# Reshaping a minibinder against an HD domain protein

Our target is an HD domain-containing protein from Actinomycetes, possibly just one domain of it: MELVAWAYGVAQGLLQAPLPRRWAHVQGVAEQARRSAVLFGDDGDLVVAVAVLHDVGYAPDIAETGFHPLDGARHLRAIGAPDRLVHLVAHHSCAVLEAELRGLSDELAEFEDEKTPLRDALWWADMTTTPDGTRTTITDRVAEIQQRYGPEDLVSCFIRWAWPELLGAVERTNERLEAAGIGQS

We start from this 70-residue minibinder: MSARERAEELLRELRRALREDDLERARAILRELQRLLKENPEDKRYIKEIIREAARAIDAYKPRRGMEPW

The predicted pose of the binder on its target:
């Protein structure tokens, strides 16, 4: 509980004033991640905390490279966040492929990429939450991204490249939730 | 022309494209820079820095088109 309260406080302080829509988004991602927390026992608080913190790298007070997974992870490490939380923020939603397109692969590699059900749940929560923090499907989420950005934008290229990995995380998480009798989407 | 000189030329052209509100051209130039990086591994550190500047320039331009974080 202290970890989650701390995470919300940090995210609110960095995002609410300068990026209110992003603040709404990360709260929605955290609420979606909370639905999966029972899958992880003692790590249930971790998946919620990392969900609310995953986009702090957009905050103008901490942005340095302009690549939010990296900028966020570096800031969280600097303020003493648990290593696993830092690594999960760095690698959220297949960030390794976006880093390649931005010329930042070497820098992102300073953080470990766990390949775990908890990472899958983080990616699922992000990819099933709209920019406004409401629930959606990964299909609708990707369609909105590609329509808004157009096919040649770096973000659209990244999403097309990452699609198998993002879809895999979502499908595995949905299967785990169904097996546990929790729900859908 | 060396790969480094080509990368610098592309960045200048990308910045010009953005000043002319030609986002599509700027996107195409970034993809050319990404291709140049792959083709010139001996210059990768230099070309990566150019790519970082190009991506930041496009990111700073996008709010003028109403594009917020994904």
């Amino acid at each position: 509980m202290e970890l989650v309260a701390w995470a919300y406080g940090v995210a609110q302080g960095l995002l609410q004033a300068p990026l209110p829509r992003r603040w709404a988004h990360v709260q929605g991602v955290a609420e979606q991640a909370r639905r999966s927390a029972v899958l992880f026992g003692d790590d249930g608080d971790l998946v919620v905390a990392v969900a609310v913190l995953h986009d702090v790298g957009y905050a103008p007070d901490i942005a340095e490279t302009g690549f939010h997974p990296l900028d966020g992870a570096r800031h969280l490490r600097a303020i003493g966040a648990p290593d696993r939380l830092v690594h999960l923020v760095a690698h959220h939603s297949c960030a390794v492929l976006e880093a390649e397109l931005r010329g930042l692969s070497d820098e992102l590699a300073e953080f470990e990429d766990e390949k775990t059900p908890l990472r899958d749940a983080l990616w699922w929560a992000d990819m099933t939450t709209t920019p406004d923090g409401t629930r959606t499907t990964i299909t609708d989420r990707v369609a909105e991204i590609q329509q808004r950005y157009g096919p040649e934008d770096l973000v659209s290229c990244f999403i097309r490249w990452a699609w198998p990995e993002l879809l895999g995380a979502v499908e595995r998480t949905n299967e785990r939730l169904e097996a546990a009798g929790i729900g859908q989407s | 022309m060396s790969a480094r000189e080509r990368a610098e030329e592309l960045l200048r052209e990308l910045r010009r494209a953005l000043r002319e509100d030609d986002l599509e051209r700027a996107r195409a130039i970034l993809r050319e820079l990404q291709r140049l990086l792959k083709e010139n591994p001996e210059d990768k550190r230099y070309i990566k820095e150019i790519i970082r500047e190009a991506a930041r320039a496009i990111d700073a331009y996008k709010p003028r088109r109403g594009m917020e974080p994904w």

Let's walk around the site. The binder's second helix lies against the target's L101, L154 and acidic E152 and D153. Its third helix runs past target residues R102 to E107. Its closing loop reaches the target's R21, R22 and Y58, and sets the binder's W70 among several hydrophobic side chains.

All structures and outcomes here are computed by a predictive model, and none is measured.

## K48Y + W70Y

So, K48Y + W70Y versus the starting design: the variant is predicted to bind far more weakly. The binder's K48 originally forms a salt bridge with target D106, while W70 nestles among target M127, I145, Y149, V155, F158 and I159. With the two tyrosines, the model cannot place the binder reliably. The lost charge, the smaller ring or both could be responsible.

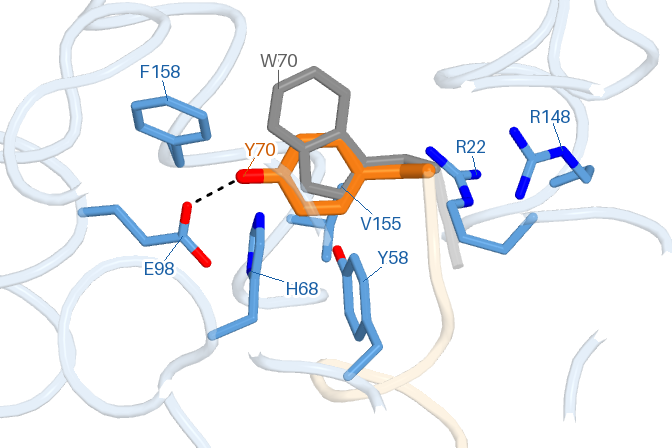
W70Y near target Y58, V155 and F158, with the old side chain gray, the new one orange and target residues blue. Here and below, any dashes link polar atoms that lie close in one sampled model; only those that persist from model to model count as bonds in the text.

## Q34F + M67Y + W70R

Introduced into the binder, Q34F + M67Y + W70R severely compromises predicted affinity. Phenylalanine cannot make Q34's hydrogen bond to the backbone of target L101, tyrosine replaces a flexible methionine against target Y149, and arginine brings charge to W70's greasy surroundings. No convincing complex emerges, and we cannot separate the three effects.

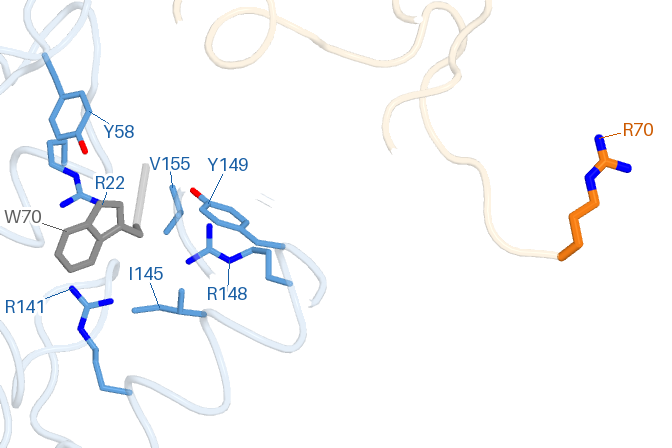
W70R, overlaid on the earlier pose, with target R141, I145, Y149 and V155.

## Q34V

Per the model, Q34V probably impairs recognition of the target badly. Glutamine both rests on target L101 and hydrogen bonds to its backbone, whereas with valine the binder's placement is uncertain. Valine is shorter and has no amide, which suggests that reach or hydrogen bonding matters here.

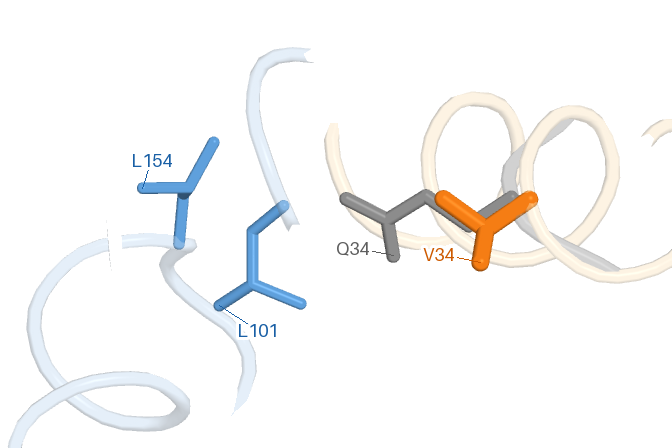
Q34V, overlaid on the earlier pose, with target L101 and L154.

## R52Q

As far as predicted binding goes, R52Q is highly beneficial. Glutamine gives up arginine's salt bridge to target E107, but keeps the hydrogen bond to the backbone of target G103 and the contact with L104. It also settles against G103, while the binder's K48 picks up E107. A shorter, neutral side chain may fit this stretch of backbone more snugly. We carry R52Q forward as the running best.

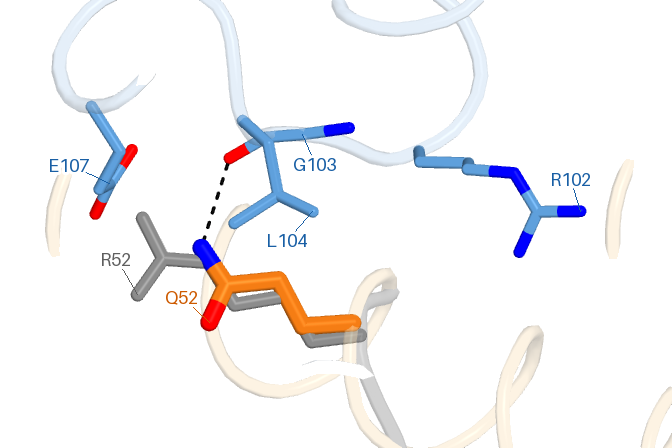
R52Q beside target R102, G103, L104 and E107.

## I58T

Set I58T against the running best, and modelled binding is much weaker. The binder's I58, in the third helix, has no lasting contact with the target, so contacts don't explain why the variant has no dependable placement. Perhaps a small polar residue unsettles the binder's own packing.

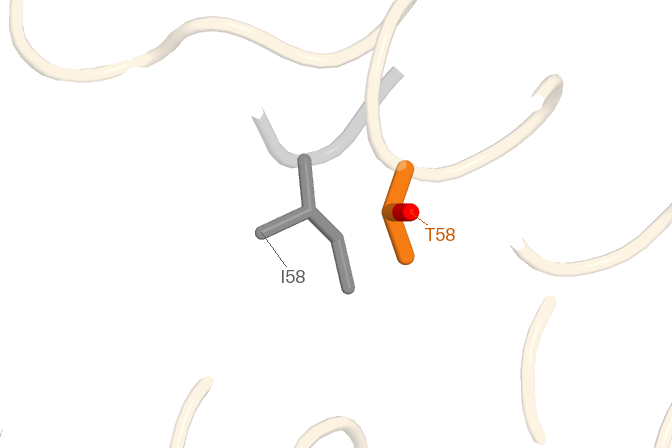
I58T, with no target residue near enough to draw.

## K48T + I51V + A55I

With K48T + I51V + A55I, expected affinity falls steeply. In the running best, K48 pairs with target D106 and E107, I51 leans on target R102, and A55 grazes target R102 and L154. The variant shortens two side chains and enlarges the third, and the model is no longer sure of the complex. Any of the three could contribute.

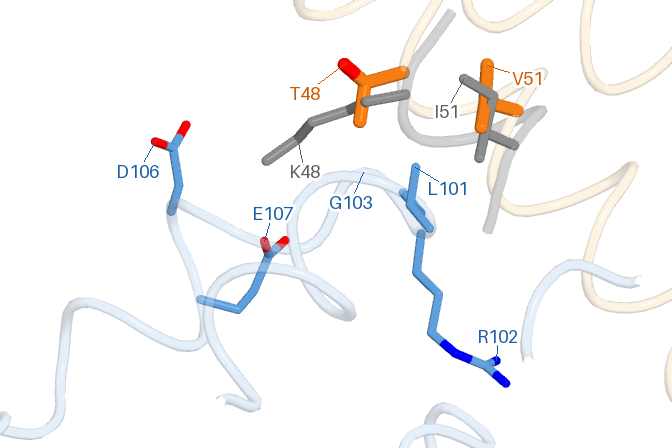
K48T and I51V near target R102, G103, D106 and E107.

## K48Y

According to the model, K48Y alone probably does serious harm to recognition. Tyrosine cannot replace lysine's salt bridges to target D106 and E107, and no trustworthy arrangement appears. In this background, the binder may depend on those charge pairs or struggle to accommodate the ring.

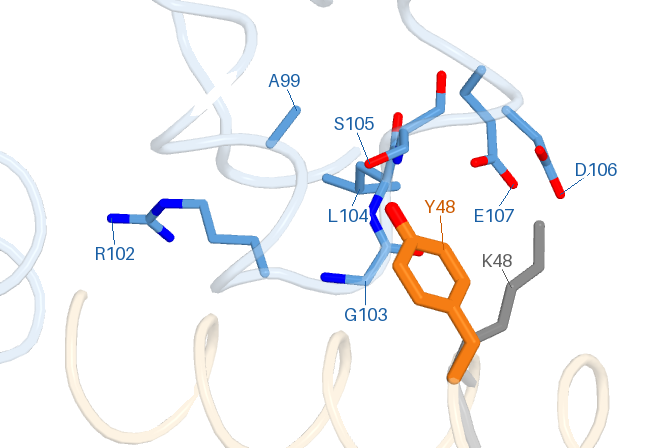
K48Y, overlaid on the earlier pose, with target G103, D106 and E107.

## M67A

For computed binding, M67A is strongly detrimental. Methionine lies against target Y149, and alanine keeps no steady contact. Elsewhere, the binder's K48 leaves target G103 and its R56 leaves target T65, although its K44 gains a salt bridge to target D106. The methionine may therefore help seat more than its own loop.

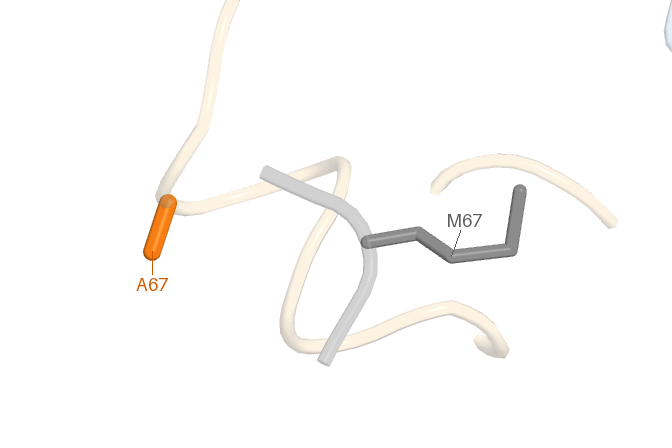
M67A, with the old binder overlaid on the new pose and no target residue near enough to draw.

## R27K + E68M

So, R27K + E68M versus the running best: predicted binding is far weaker. The binder's R27 pairs with target D153 and hydrogen bonds to the backbone of Y149, while its E68 pairs with target R21. Lysine keeps the charge with fewer hydrogen-bonding options, and methionine cannot form a salt bridge. With no reliable structure, we can't apportion the loss.

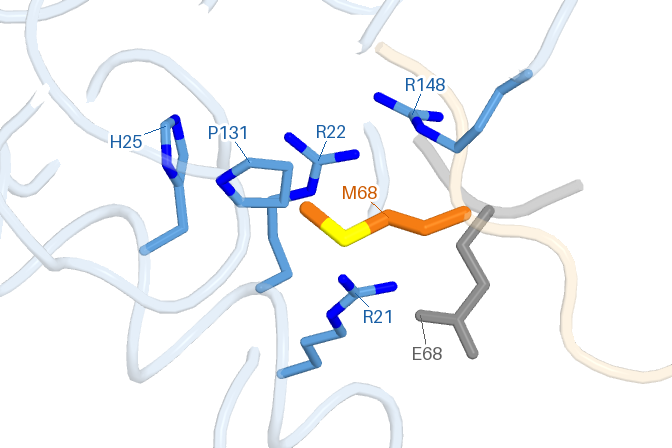
E68M near target R21, R22 and R148.

## A55M

Putting A55M into the binder greatly reduces modelled affinity. Alanine only brushes target R102 and L154, and with methionine the model finds no secure fit. Isoleucine here was also part of a much weaker variant, so there may be little room to fill.

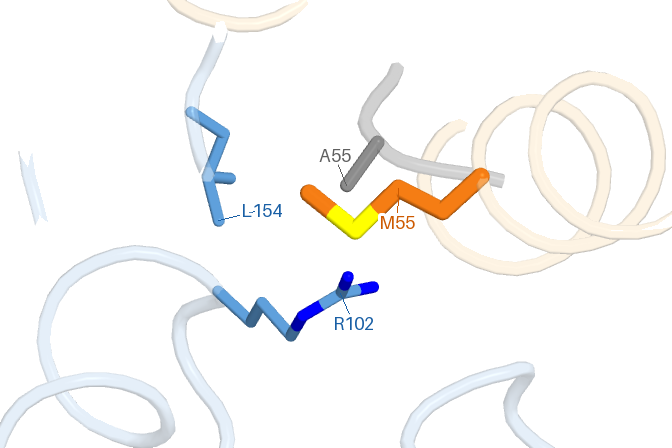
A55M beside target R102 and L154.

## E24D + R31M

Per the model, E24D + R31M probably enhances recognition of the target. Binder position 24 has no stable target contact before or after. At 31, a salt bridge to target E152 gives way to a glancing touch, and the binder's K48 loses its contact with target G103. These contacts don't explain the gain, and neither mutation is tested alone. Both join R52Q in the running best.

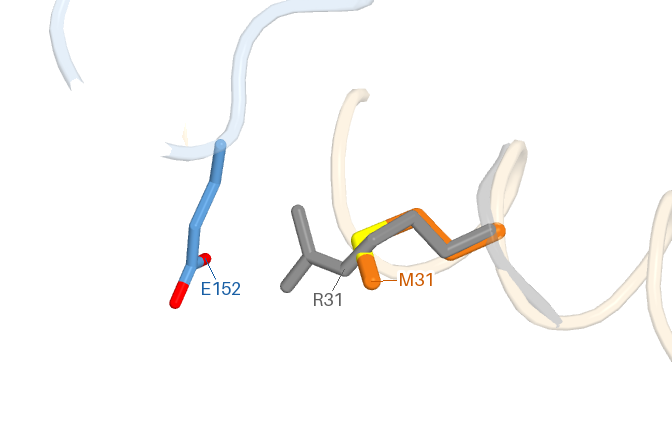
R31M beside target E152.

## R27N + M31R + K48Y

As far as predicted binding goes, R27N + M31R + K48Y is roughly neutral. At binder position 27, asparagine loses the salt bridge to target D153 and the hydrogen bond to Y149, but lies against E152 and D153. The restored R31 meets target C157. The binder's Y48 trades lysine's salt bridges for a hydrogen bond to target E100 and packing against G103 and S105. Gains and losses may cancel, and the running best stands.

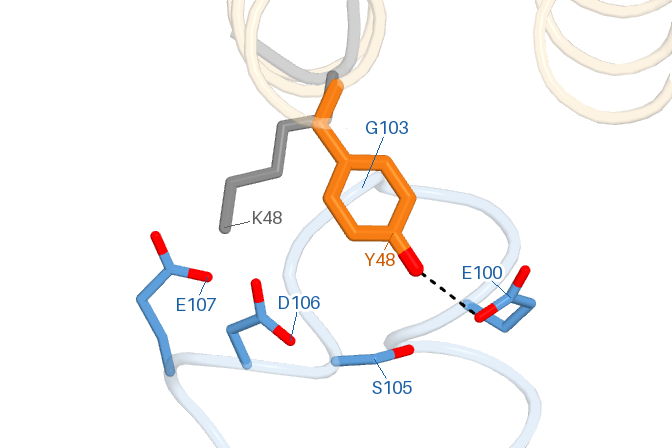
K48Y near target E100, G103 and S105.

## D59W + P69M

Compared with the running best, D59W + P69M is expected to bind much less tightly. The binder's D59 pairs with target R102, while its P69 sits against target Y58 and makes a backbone hydrogen bond to R22. The variant has no credible docking, perhaps from losing the charge pair, proline's rigidity or both.

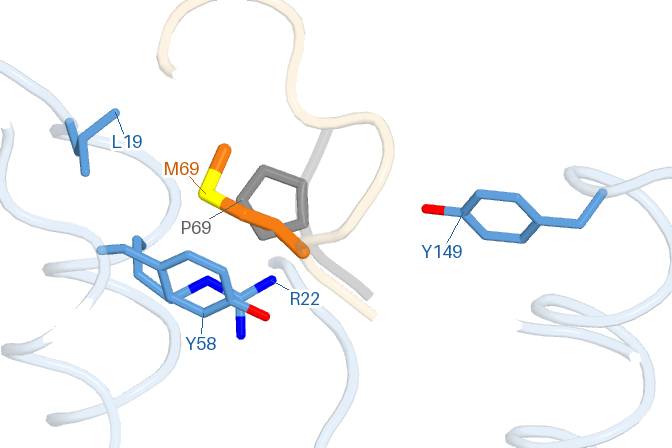
P69M near target R22, Y58 and Y149.

## K48Y in the current background

Introduced alone into this running best, K48Y sharply lowers predicted affinity. Lysine's bridges to target D106 and E107 go, and the binder's position becomes uncertain. Since tyrosine is tolerated alongside R27N + M31R, its effect appears to depend on one or both of those mutations.

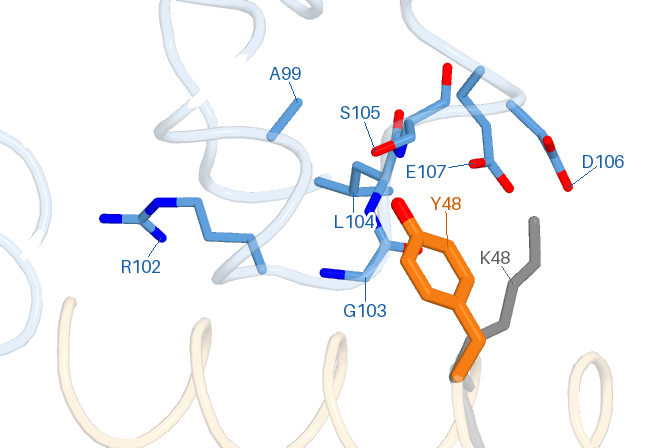
K48Y, overlaid on the earlier pose, with target S105, D106 and E107.

## R56V + E68G

The model suggests that R56V + E68G severely impairs recognition. The binder's R56 normally touches target T65, and its E68 combines the bridge to target R21 with backbone hydrogen bonds to R148 and Y149. The variant yields no dependable complex. Both variants that replace E68 fare poorly, which hints that the acid matters, though neither isolates it.

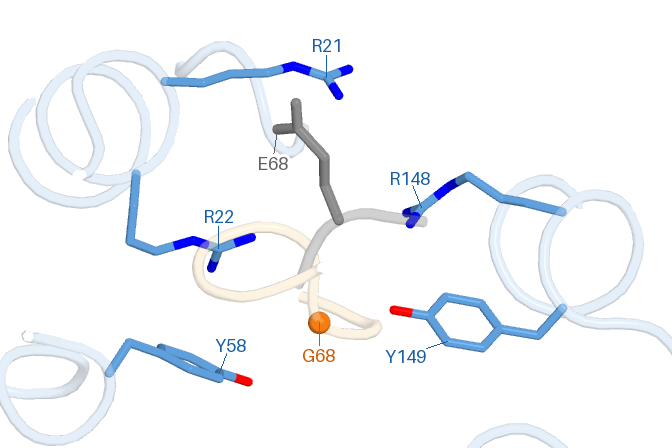
E68G, overlaid on the earlier pose, with target R21, R148 and Y149.

## R27N + K48E + E49R

For binding the target, R27N + K48E + E49R is predicted to be beneficial. The binder's N27 again exchanges arginine's polar bonds for packing against target E152 and D153, and its M31 now rests on E152 too. The binder's E48 touches target G103, but loses both salt bridges and sits near the like charge of D106. Binder position 49 has no steady target contact either way.

Closer packing may outweigh the awkward charge, but no single mutation can take the credit. Lysine at 48 is evidently dispensable in this company, and all three mutations are kept.

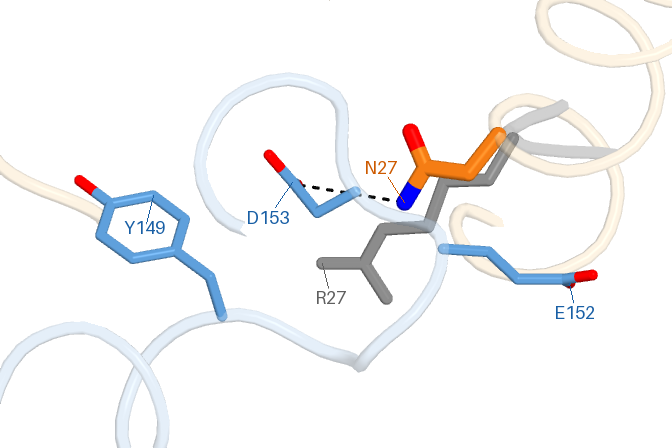
R27N beside target Y149, E152 and D153.

## Q34F + K62F + W70R

So, Q34F + K62F + W70R versus the running best: computed binding is far weaker. The variant removes the amide that bonds to target L101, the lysine that pairs with target D153, and the tryptophan in the hydrophobic pocket. The model cannot settle on a complex, and each loss is a plausible cause.

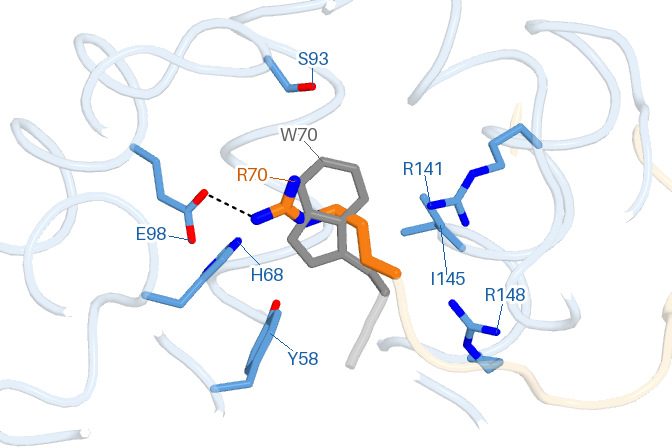
W70R near target Y58, E98, R141 and I145.

## E24D + R27N + R31M + K48E + E49R + R52Q

Together, these retained mutations give the best design overall, with a confidently modelled interface and far better predicted binding than the start: MSARERAEELLRELRRALREDDLDRANAILMELQRLLKENPEDKRYIERIIQEAARAIDAYKPRRGMEPW

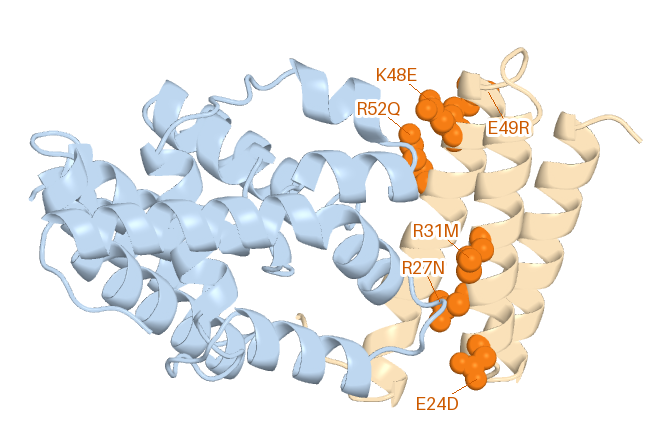
The whole final complex, with the target pale blue, the binder pale orange and the mutated side chains as orange spheres.

## What this target wants

The predictions favor an intact closing loop on the binder: tryptophan at 70 for the hydrophobic pocket, methionine at 67 against target Y149, an acid at 68 for target R21, and proline at 69 against target Y58. Only position 67 is tested alone, so the rest is inferred from contacts and combined mutations.

Along the helices, they favor glutamines at 34 and 52, whose amides reach the target's backbone. The best design also keeps hydrophobic L30 and I51 against target L154 and R102, and salt bridges from its D59 to target R102, its K62 to target D153, and its R45 to target D106 and E107. Yet more charge pairing is not always better: near target E152 and D153, neutral N27 and M31 do well in the combinations retained.

The predictions argue against bulk at binder position 55, threonine in place of I58, and trimming Q34 or M67 to a small side chain. Position 48 depends on context, so avoid tyrosine as a lone change and judge any replacement together with the rest of the interface.